# Editing a minibinder against a bacterial deaminase domain

The surface this binder covers is formed by a helix near the target's N terminus, a helix near its C terminus, and neighbouring loops. The target is a bacterial CMP/dCMP-type deaminase domain-containing protein, and the binder is a helical protein of 93 residues. Every structure and outcome here is computed, with no binding measurements behind it.

Target sequence: MITTQDYTYLERCVELAAIALEEGNEPFGSVLVSEGGDILFEDYNKISSGDPTKHPEFAIAQFASIHLSESERHHATVYTSGEHCPMCASAHGLAGLGRIVYASSSAQLREWRKEWGQKASNLKR

Starting binder: DVLEIIQILLLLVQIQLVVERAGREDPEAAQRRFRRLARELRRAIRRSRELSRRRKRRLLRLTRRYARHVGRGNVPQARRVARRIARAIRRPD

This is the structural model for those sequences.
Amino acid sequence: MITTQDYTYLERCVELAAIALEEGNEPFGSVLVSEGGDILFEDYNKISSGDPTKHPEFAIAQFASIHLSESERHHATVYTSGEHCPMCASAHGLAGLGRIVYASSSAQLREWRKEWGQKASNLKR
Amino acid sequence: DVLEIIQILLLLVQIQLVVERAGREDPEAAQRRFRRLARELRRAIRRSRELSRRRKRRLLRLTRRYARHVGRGNVPQARRVARRIARAIRRPD
């Protein structure tokens, strides 16, 4: 169930997605939140740099692995504007990160991608 | 229901992506994509239980203005209207 507190973090993810778009990237943004509700890290898509792995969810997993204990990672929540791609999902699991909250579902994202002429299995963020 | 407002805002960002990229691809295809996604946006606004009647009317008028600028290829003005739509969605009653 999405709480009032979850709404605040998801709204931040949408703001980050808008920033990514303004910088010429895919519109994805993500926030890492501690068990206590502190924003520990936030990022947005930066693939316009030429690095196709510059996904905010991937950066979150790297940050968490470096800076948080195993317990802190397990109890943290990742908020994101869109569902993790396969690379980011693997990194999330490897880092032992906990709860994920999405603003848009995988099904909704796939439908929007059909409108843009991209194949559902060939996600580029 | 709180999530619906966030999803409407994200849909608006996705529509603006189509607008920003229109010059890089077939303009006619971009216009078709915009019209389809804009219909989804208007439907989401109409269905919302979180938006007052007054805000729905304002938002629907703004989406018409948005569509006019997009149809004319006026990306800077379309972007400005998209920001106004986002502010109107976020504003408390």

All edits are in the binder. Each mutant is made from, and compared with, the best design so far, called the parent.

## Leu17Arg

Leu17, on the binder's first helix, rests against target Leu21, Pro27 and Trp116. Is Leu17Arg one to keep, cut or shrug at?

Keep; predicted binding improves, and this mutant becomes the parent. Arginine retains those contacts and adds a salt bridge to target Glu26 and a hydrogen bond to target Gln118. Its long stem probably stands in for leucine while its charged tip reaches polar partners.

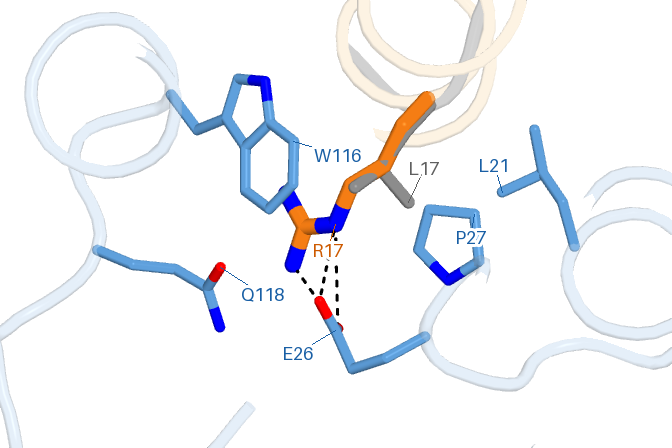
Leu17Arg beside target Leu21, Glu26, Pro27, Trp116 and Gln118, with the old side chain gray, the new one orange and target residues blue. These views use one predicted model apiece and draw its polar contacts as dashes; only those that persist from model to model count as bonds in the text.

## Leu11Val and Val18Phe

On the same helix, Leu11 touches target Trp112 and Val18 touches target Trp116. Do Leu11Val and Val18Phe tighten or loosen binding?

They loosen it greatly, by the look of the prediction, and no reliable complex emerges. A shorter side chain may miss one tryptophan, or a larger one may crowd the other.

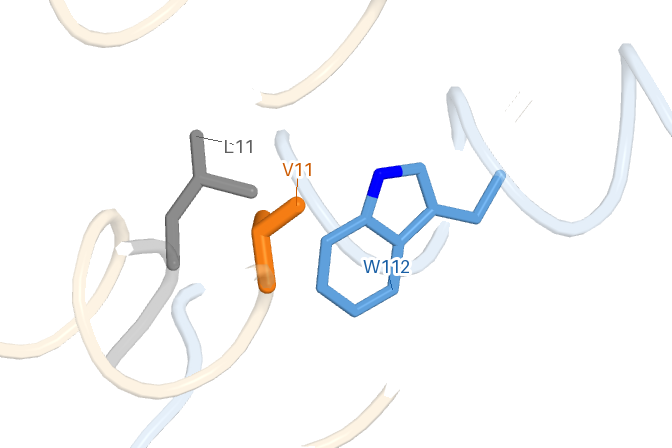
Leu11Val with target Trp112.

## Arg17Ile

Arg17 combines nonpolar packing with bonds to target Glu26 and Gln118. What is the expected outcome of Arg17Ile?

Binding is likely impaired. The binder settles differently, with isoleucine against target Phe28. Losing the charged tip plausibly removes an anchor.

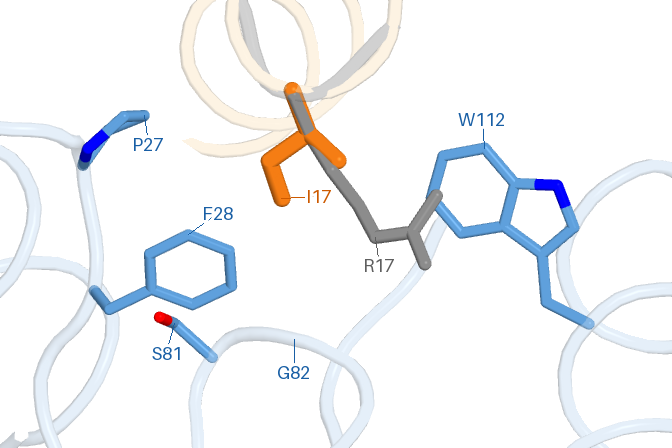
Arg17Ile near target Pro27, Phe28 and Trp112, with the old binder laid onto the new pose.

## Gln14Ser

Gln14, midway along the first helix, lies against target Trp112 and Trp116. Is the Gln14Ser version a better binder than the parent?

No, it is predicted to be poorer. The pose changes and serine finds no lasting partner, probably being too short to reach the rings.

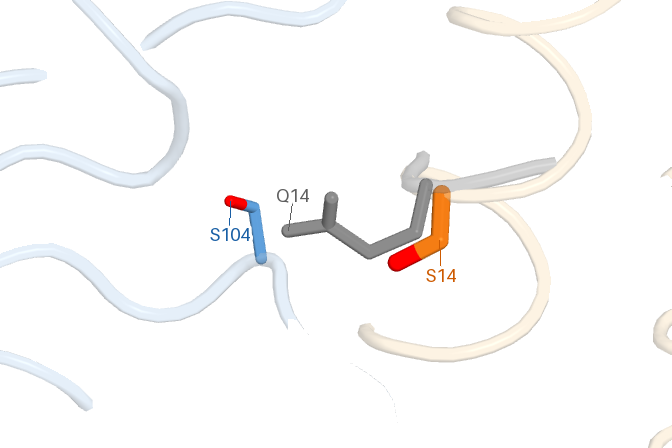
Gln14Ser near target Ser104, with the old binder laid onto the new pose.

## Ile6Val

Ile6, early in the first helix, meets target Tyr7, Leu10 and Glu11. Will Ile6Val let the binder engage more strongly?

No, about as strongly in the prediction, so the parent stays. Valine loses target Tyr7 but holds the other two, which apparently suffices despite some lost contacts elsewhere.

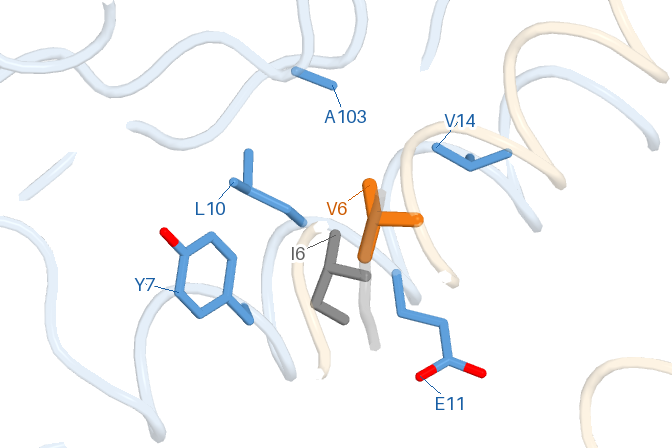
Ile6Val with target Tyr7, Leu10 and Glu11.

## Arg21Asn

Arg21, late in the first helix, pairs with target Glu26 and hydrogen-bonds to the backbone of target Gly24 and Asn25. Does Arg21Asn diminish binding?

Yes, predicted binding falls sharply, leaving no trustworthy pose. Short, neutral asparagine presumably cannot replace arginine's grip on this acidic loop.

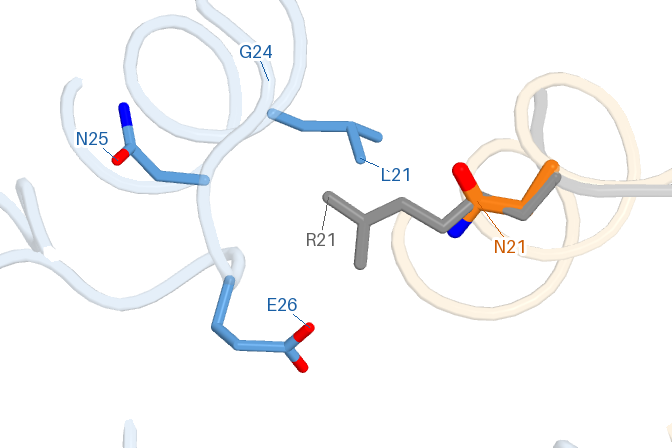
Arg21Asn, laid onto the parent's pose, near target Gly24, Asn25 and Glu26.

## Ile15Tyr

Ile15, also on the first helix, has no consistent contact with the target. What is the call on Ile15Tyr?

Cut; predicted binding is far worse, and the binder's placement becomes uncertain. The contacts do not explain why.

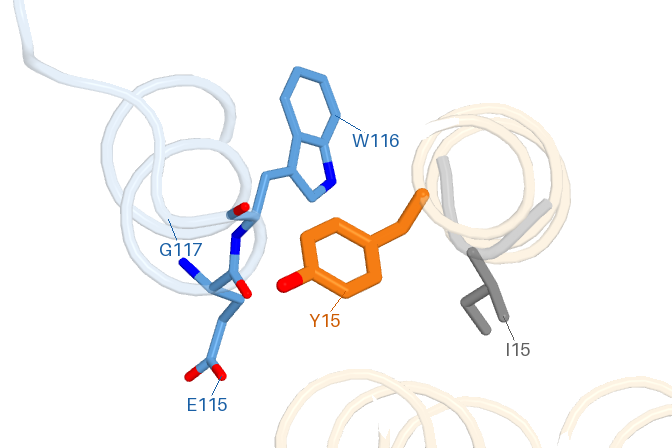
Ile15Tyr, laid onto the parent's pose, near target Glu115, Trp116 and Gly117.

## Leu10Thr and Arg17Ile

The binder's Leu10 sits against target Ser81, Ser104 and Trp112, while Arg17 bridges to target Glu26. With Leu10Thr and Arg17Ile, is binding tightened or loosened?

Loosened, going by the model. In an altered pose, threonine touches target Val14 and Trp112, and isoleucine again meets target Phe28. Arg17Ile is unfavourable alone, so it may account for the loss.

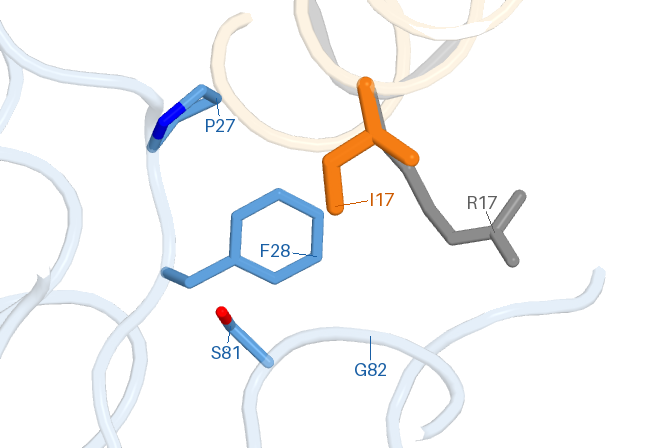
Arg17Ile near target Pro27 and Phe28, with the old binder laid onto the new pose.

## Leu9Phe

Leu9, on the first helix, only grazes target Val14. How should Leu9Phe compare with the parent?

Binding is expected to be severely impaired, with no dependable pose. The ring may crowd the interface or disturb the binder's own packing.

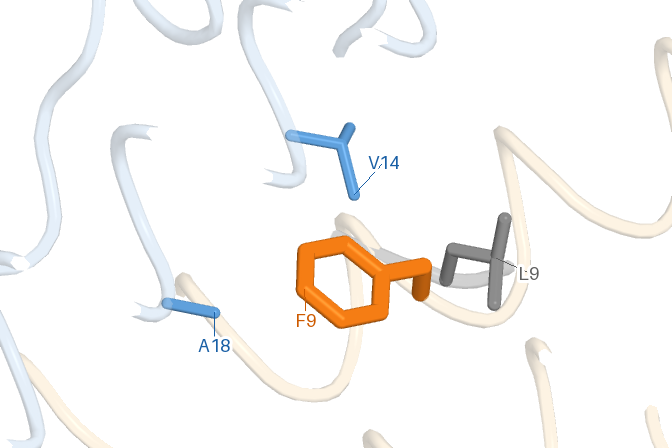
Leu9Phe near target Val14 and Ala18.

## Arg33Asn and Arg90Gln

Arg33, on the second helix, touches target Glu115 and Trp116 and hydrogen-bonds to the former's backbone. Arg90, in the binder's tail, pairs with target Glu11. Do Arg33Asn and Arg90Gln make a better binder?

No, a much poorer one is predicted, without a convincing complex. Both edits remove positive charge beside glutamates, and either could be responsible.

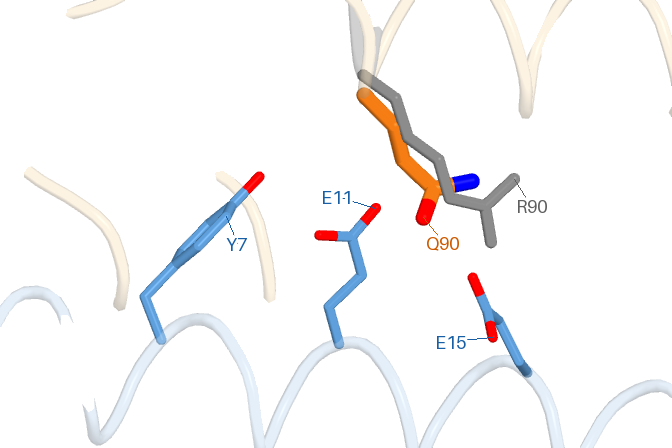
Arg90Gln, laid onto the parent's pose, near target Tyr7, Glu11 and Glu15.

## Leu3Tyr and Glu40Leu

Leu3, near the binder's N terminus, brushes target Leu10. Glu40, on the second helix, sits near the like charges of target Glu111 and Glu115. Will Leu3Tyr and Glu40Leu strengthen engagement?

No, modelled binding is about level, and neither edit is kept. Tyrosine reaches target Ile2, and leucine skims target Glu115. These positions may be too peripheral to matter much, or the effects may cancel.

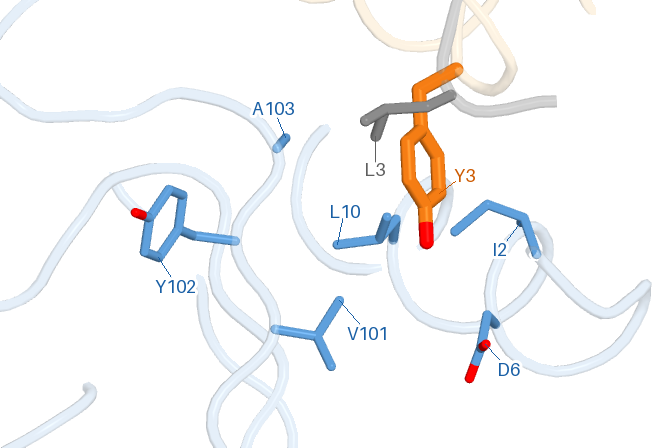
Leu3Tyr near target Ile2, Asp6 and Leu10.

## Leu10Asn and Gln14Met

The binder's Leu10 contacts target Ser81, Ser104 and Trp112, and Gln14 contacts target Trp112 and Trp116. Is binding diminished by Leu10Asn and Gln14Met?

No, it is predicted to hold steady, and the parent remains. Asparagine hydrogen-bonds to target Ser104 and the backbone of target Ser81. Methionine keeps both tryptophans and adds target Pro27, suggesting that length matters more than polarity at position 14.

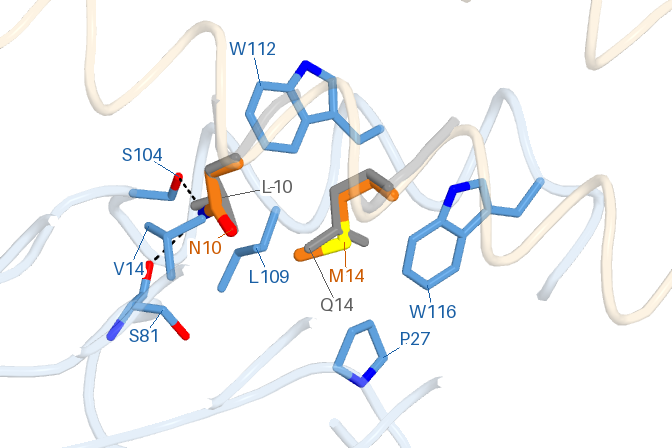
Leu10Asn and Gln14Met with target Pro27, Ser81, Ser104, Trp112 and Trp116.

## Ile6Phe and Gln7Asn

Ile6 rests on target Tyr7, Leu10 and Glu11, and its neighbour Gln7 hydrogen-bonds to the backbone of target Ala103. Should Ile6Phe and Gln7Asn be kept?

Cut them; computed binding worsens greatly and the pose is unresolved. Phenylalanine may be too bulky, or asparagine too short for that bond.

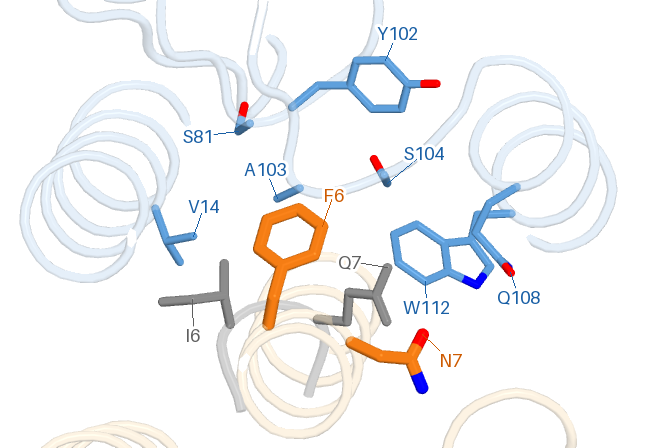
Ile6Phe and Gln7Asn, laid onto the parent's pose, near target Val14, Ala103 and Ser104.

## Val2Phe and Leu11Gln

Val2, at the start of the first helix, touches target Tyr7, and Leu11 touches target Trp112. Do Val2Phe and Leu11Gln tighten or loosen binding?

They tighten it, by the look of the model, giving a new parent. The pose shifts: glutamine spans target Trp112 and Trp116, while phenylalanine just brushes target Glu11. The binder's Gln14 gains contact with target Leu109 and a backbone hydrogen bond to target Pro27. The reseated helix may explain the gain, but neither edit can be credited alone.

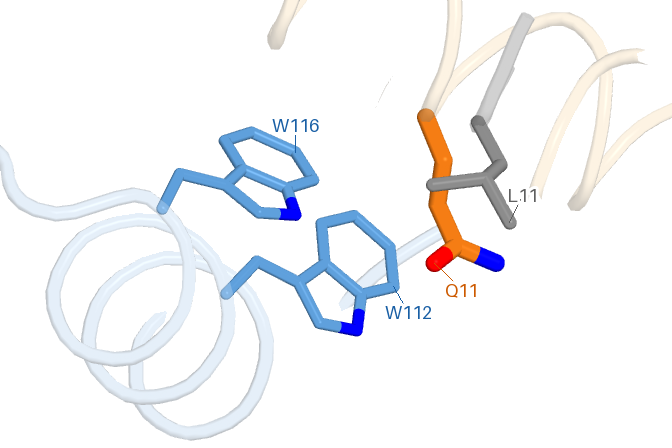
Leu11Gln with target Trp112 and Trp116.

## Phe2Val and Leu10Met

Phe2 lightly touches target Glu11, and the binder's Leu10 now lies against target Ser81 and Ala103. What is expected of Phe2Val with Leu10Met?

Binding is likely much impaired. Valine skims target Tyr7 and Glu11, methionine retains only target Ser81, and the binder's Gln11 loses target Trp116. These modest changes do not readily explain so large a drop.

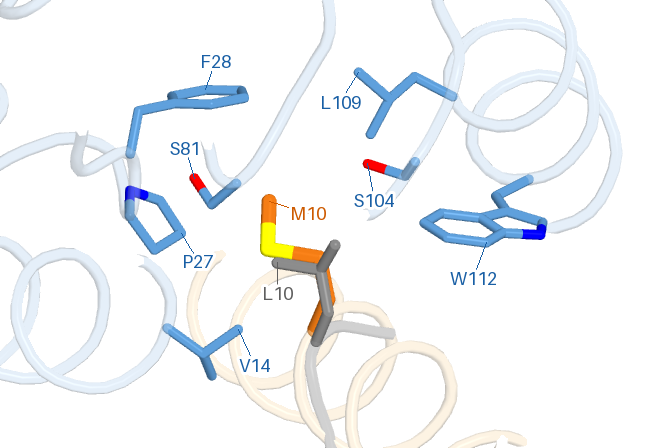
Leu10Met near target Val14, Ser81 and Trp112.

## Arg17Lys and Glu25Arg

Arg17 rests on target Leu21 and Pro27 and pairs with target Glu26. Glu25, in a binder loop, grazes target Lys119. Is the mutant with Arg17Lys and Glu25Arg the better binder?

No, it is predicted to be poorer. Lysine hydrogen-bonds to the backbone of target Gly24 but loses the salt bridge and target Pro27, while Arg25 finds no stable partner. Arginine's broad tip may suit position 17 better, though the second edit could contribute.

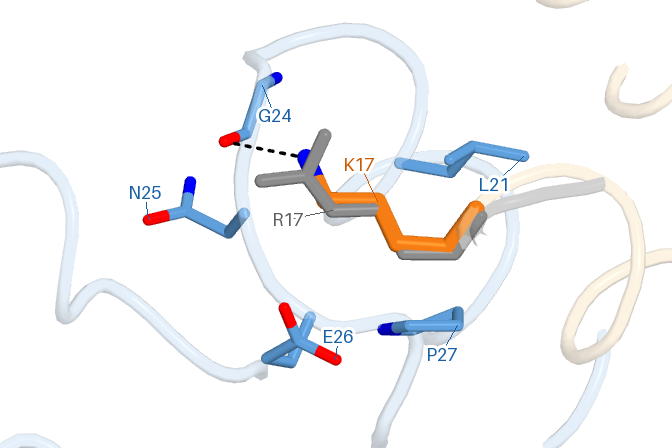
Arg17Lys with target Leu21, Gly24, Glu26 and Pro27.

## Val13Met and Ile15Tyr

Val13, on the first helix, touches target Leu21 and Pro27, and Ile15 now touches target Trp116. Will Val13Met and Ile15Tyr let the binder engage more strongly?

Yes, more strongly in the prediction, and both carry forward. Methionine adds target Ala18, perhaps filling that nonpolar patch better, and tyrosine lies against target Trp116. Ile15Tyr fares badly alone in the earlier parent, so its effect appears to depend on the pose or on neighbouring edits.

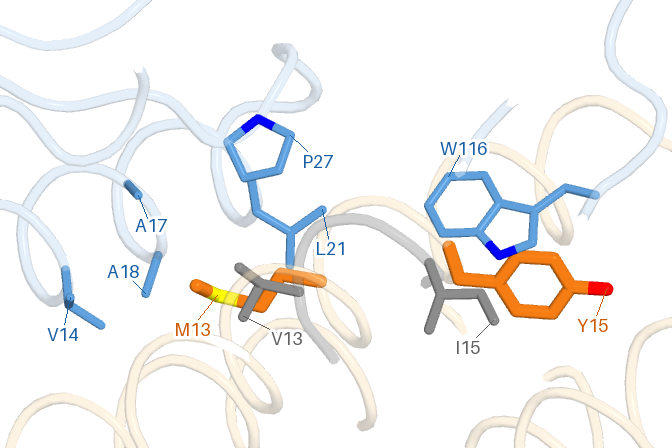
Val13Met and Ile15Tyr with target Ala18, Leu21, Pro27 and Trp116.

## Phe2Tyr and Arg79Tyr

Phe2 now packs against target Tyr7 and Glu11. Arg79, on the fourth helix, touches target Leu21 and Glu22 and hydrogen-bonds to the former's backbone. Do Phe2Tyr and Arg79Tyr diminish binding?

Yes, predicted binding is diminished. Tyr2 gains a hydrogen bond to target Glu11, but Tyr79 loses the backbone bond, and several contacts elsewhere disappear. Removing positive charge from an acidic edge is a plausible, unproven cause.

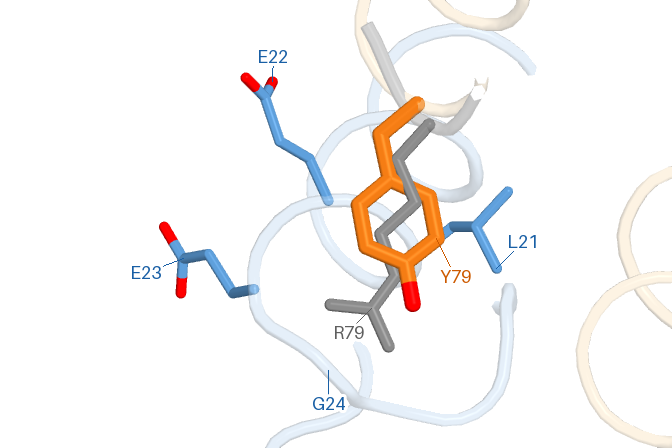
Arg79Tyr near target Leu21, Glu22, Glu23 and Gly24.

## What this target wants

The best design carries Val2Phe, Leu11Gln, Val13Met, Ile15Tyr and Leu17Arg. It is predicted to bind far better than the starting binder, with a confidently modelled interface.

Final binder: DFLEIIQILLQLMQYQRVVERAGREDPEAAQRRFRRLARELRRAIRRSRELSRRRKRRLLRLTRRYARHVGRGNVPQARRVARRIARAIRRPD

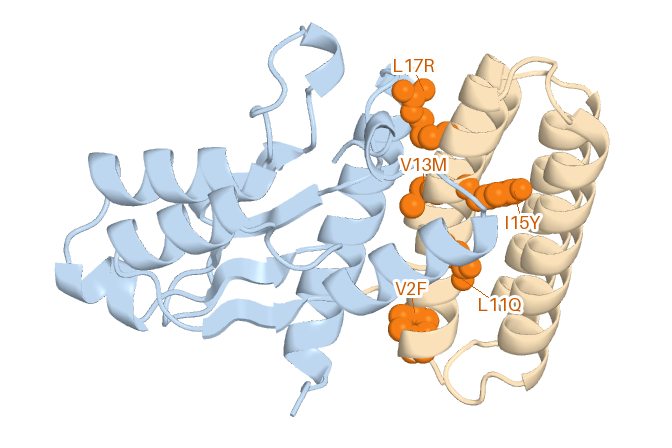
The final complex, with the target pale blue, the binder pale orange and side chains that differ from the start as orange spheres.

The predictions favour an interface carried by the binder's first helix. Its Gln11, Gln14, Tyr15 and Val18 cover the patch formed by target Trp112 and Trp116, with position 14 needing a long side chain. Met13 supplies nonpolar contact with target Ala18, Leu21 and Pro27, while aliphatic side chains at 6, 9 and 10 meet target Val14.

Around this core, the predictions favour arginine facing the target's glutamates. Binder positions 17 and 21, both facing target Glu26, have the clearest support. In the final model, the binder's Arg83, Arg87, Arg90 and Arg91 also pair with target Glu22, Glu15 or Glu11.

They disfavour replacing the arginines at 17 and 21, shortening Gln14 to serine, and placing phenylalanine at 9. Rings at 6, 18 and 79 are suspect, though tested only alongside other edits, and tyrosine at 15 is favoured only in the company of the other retained changes.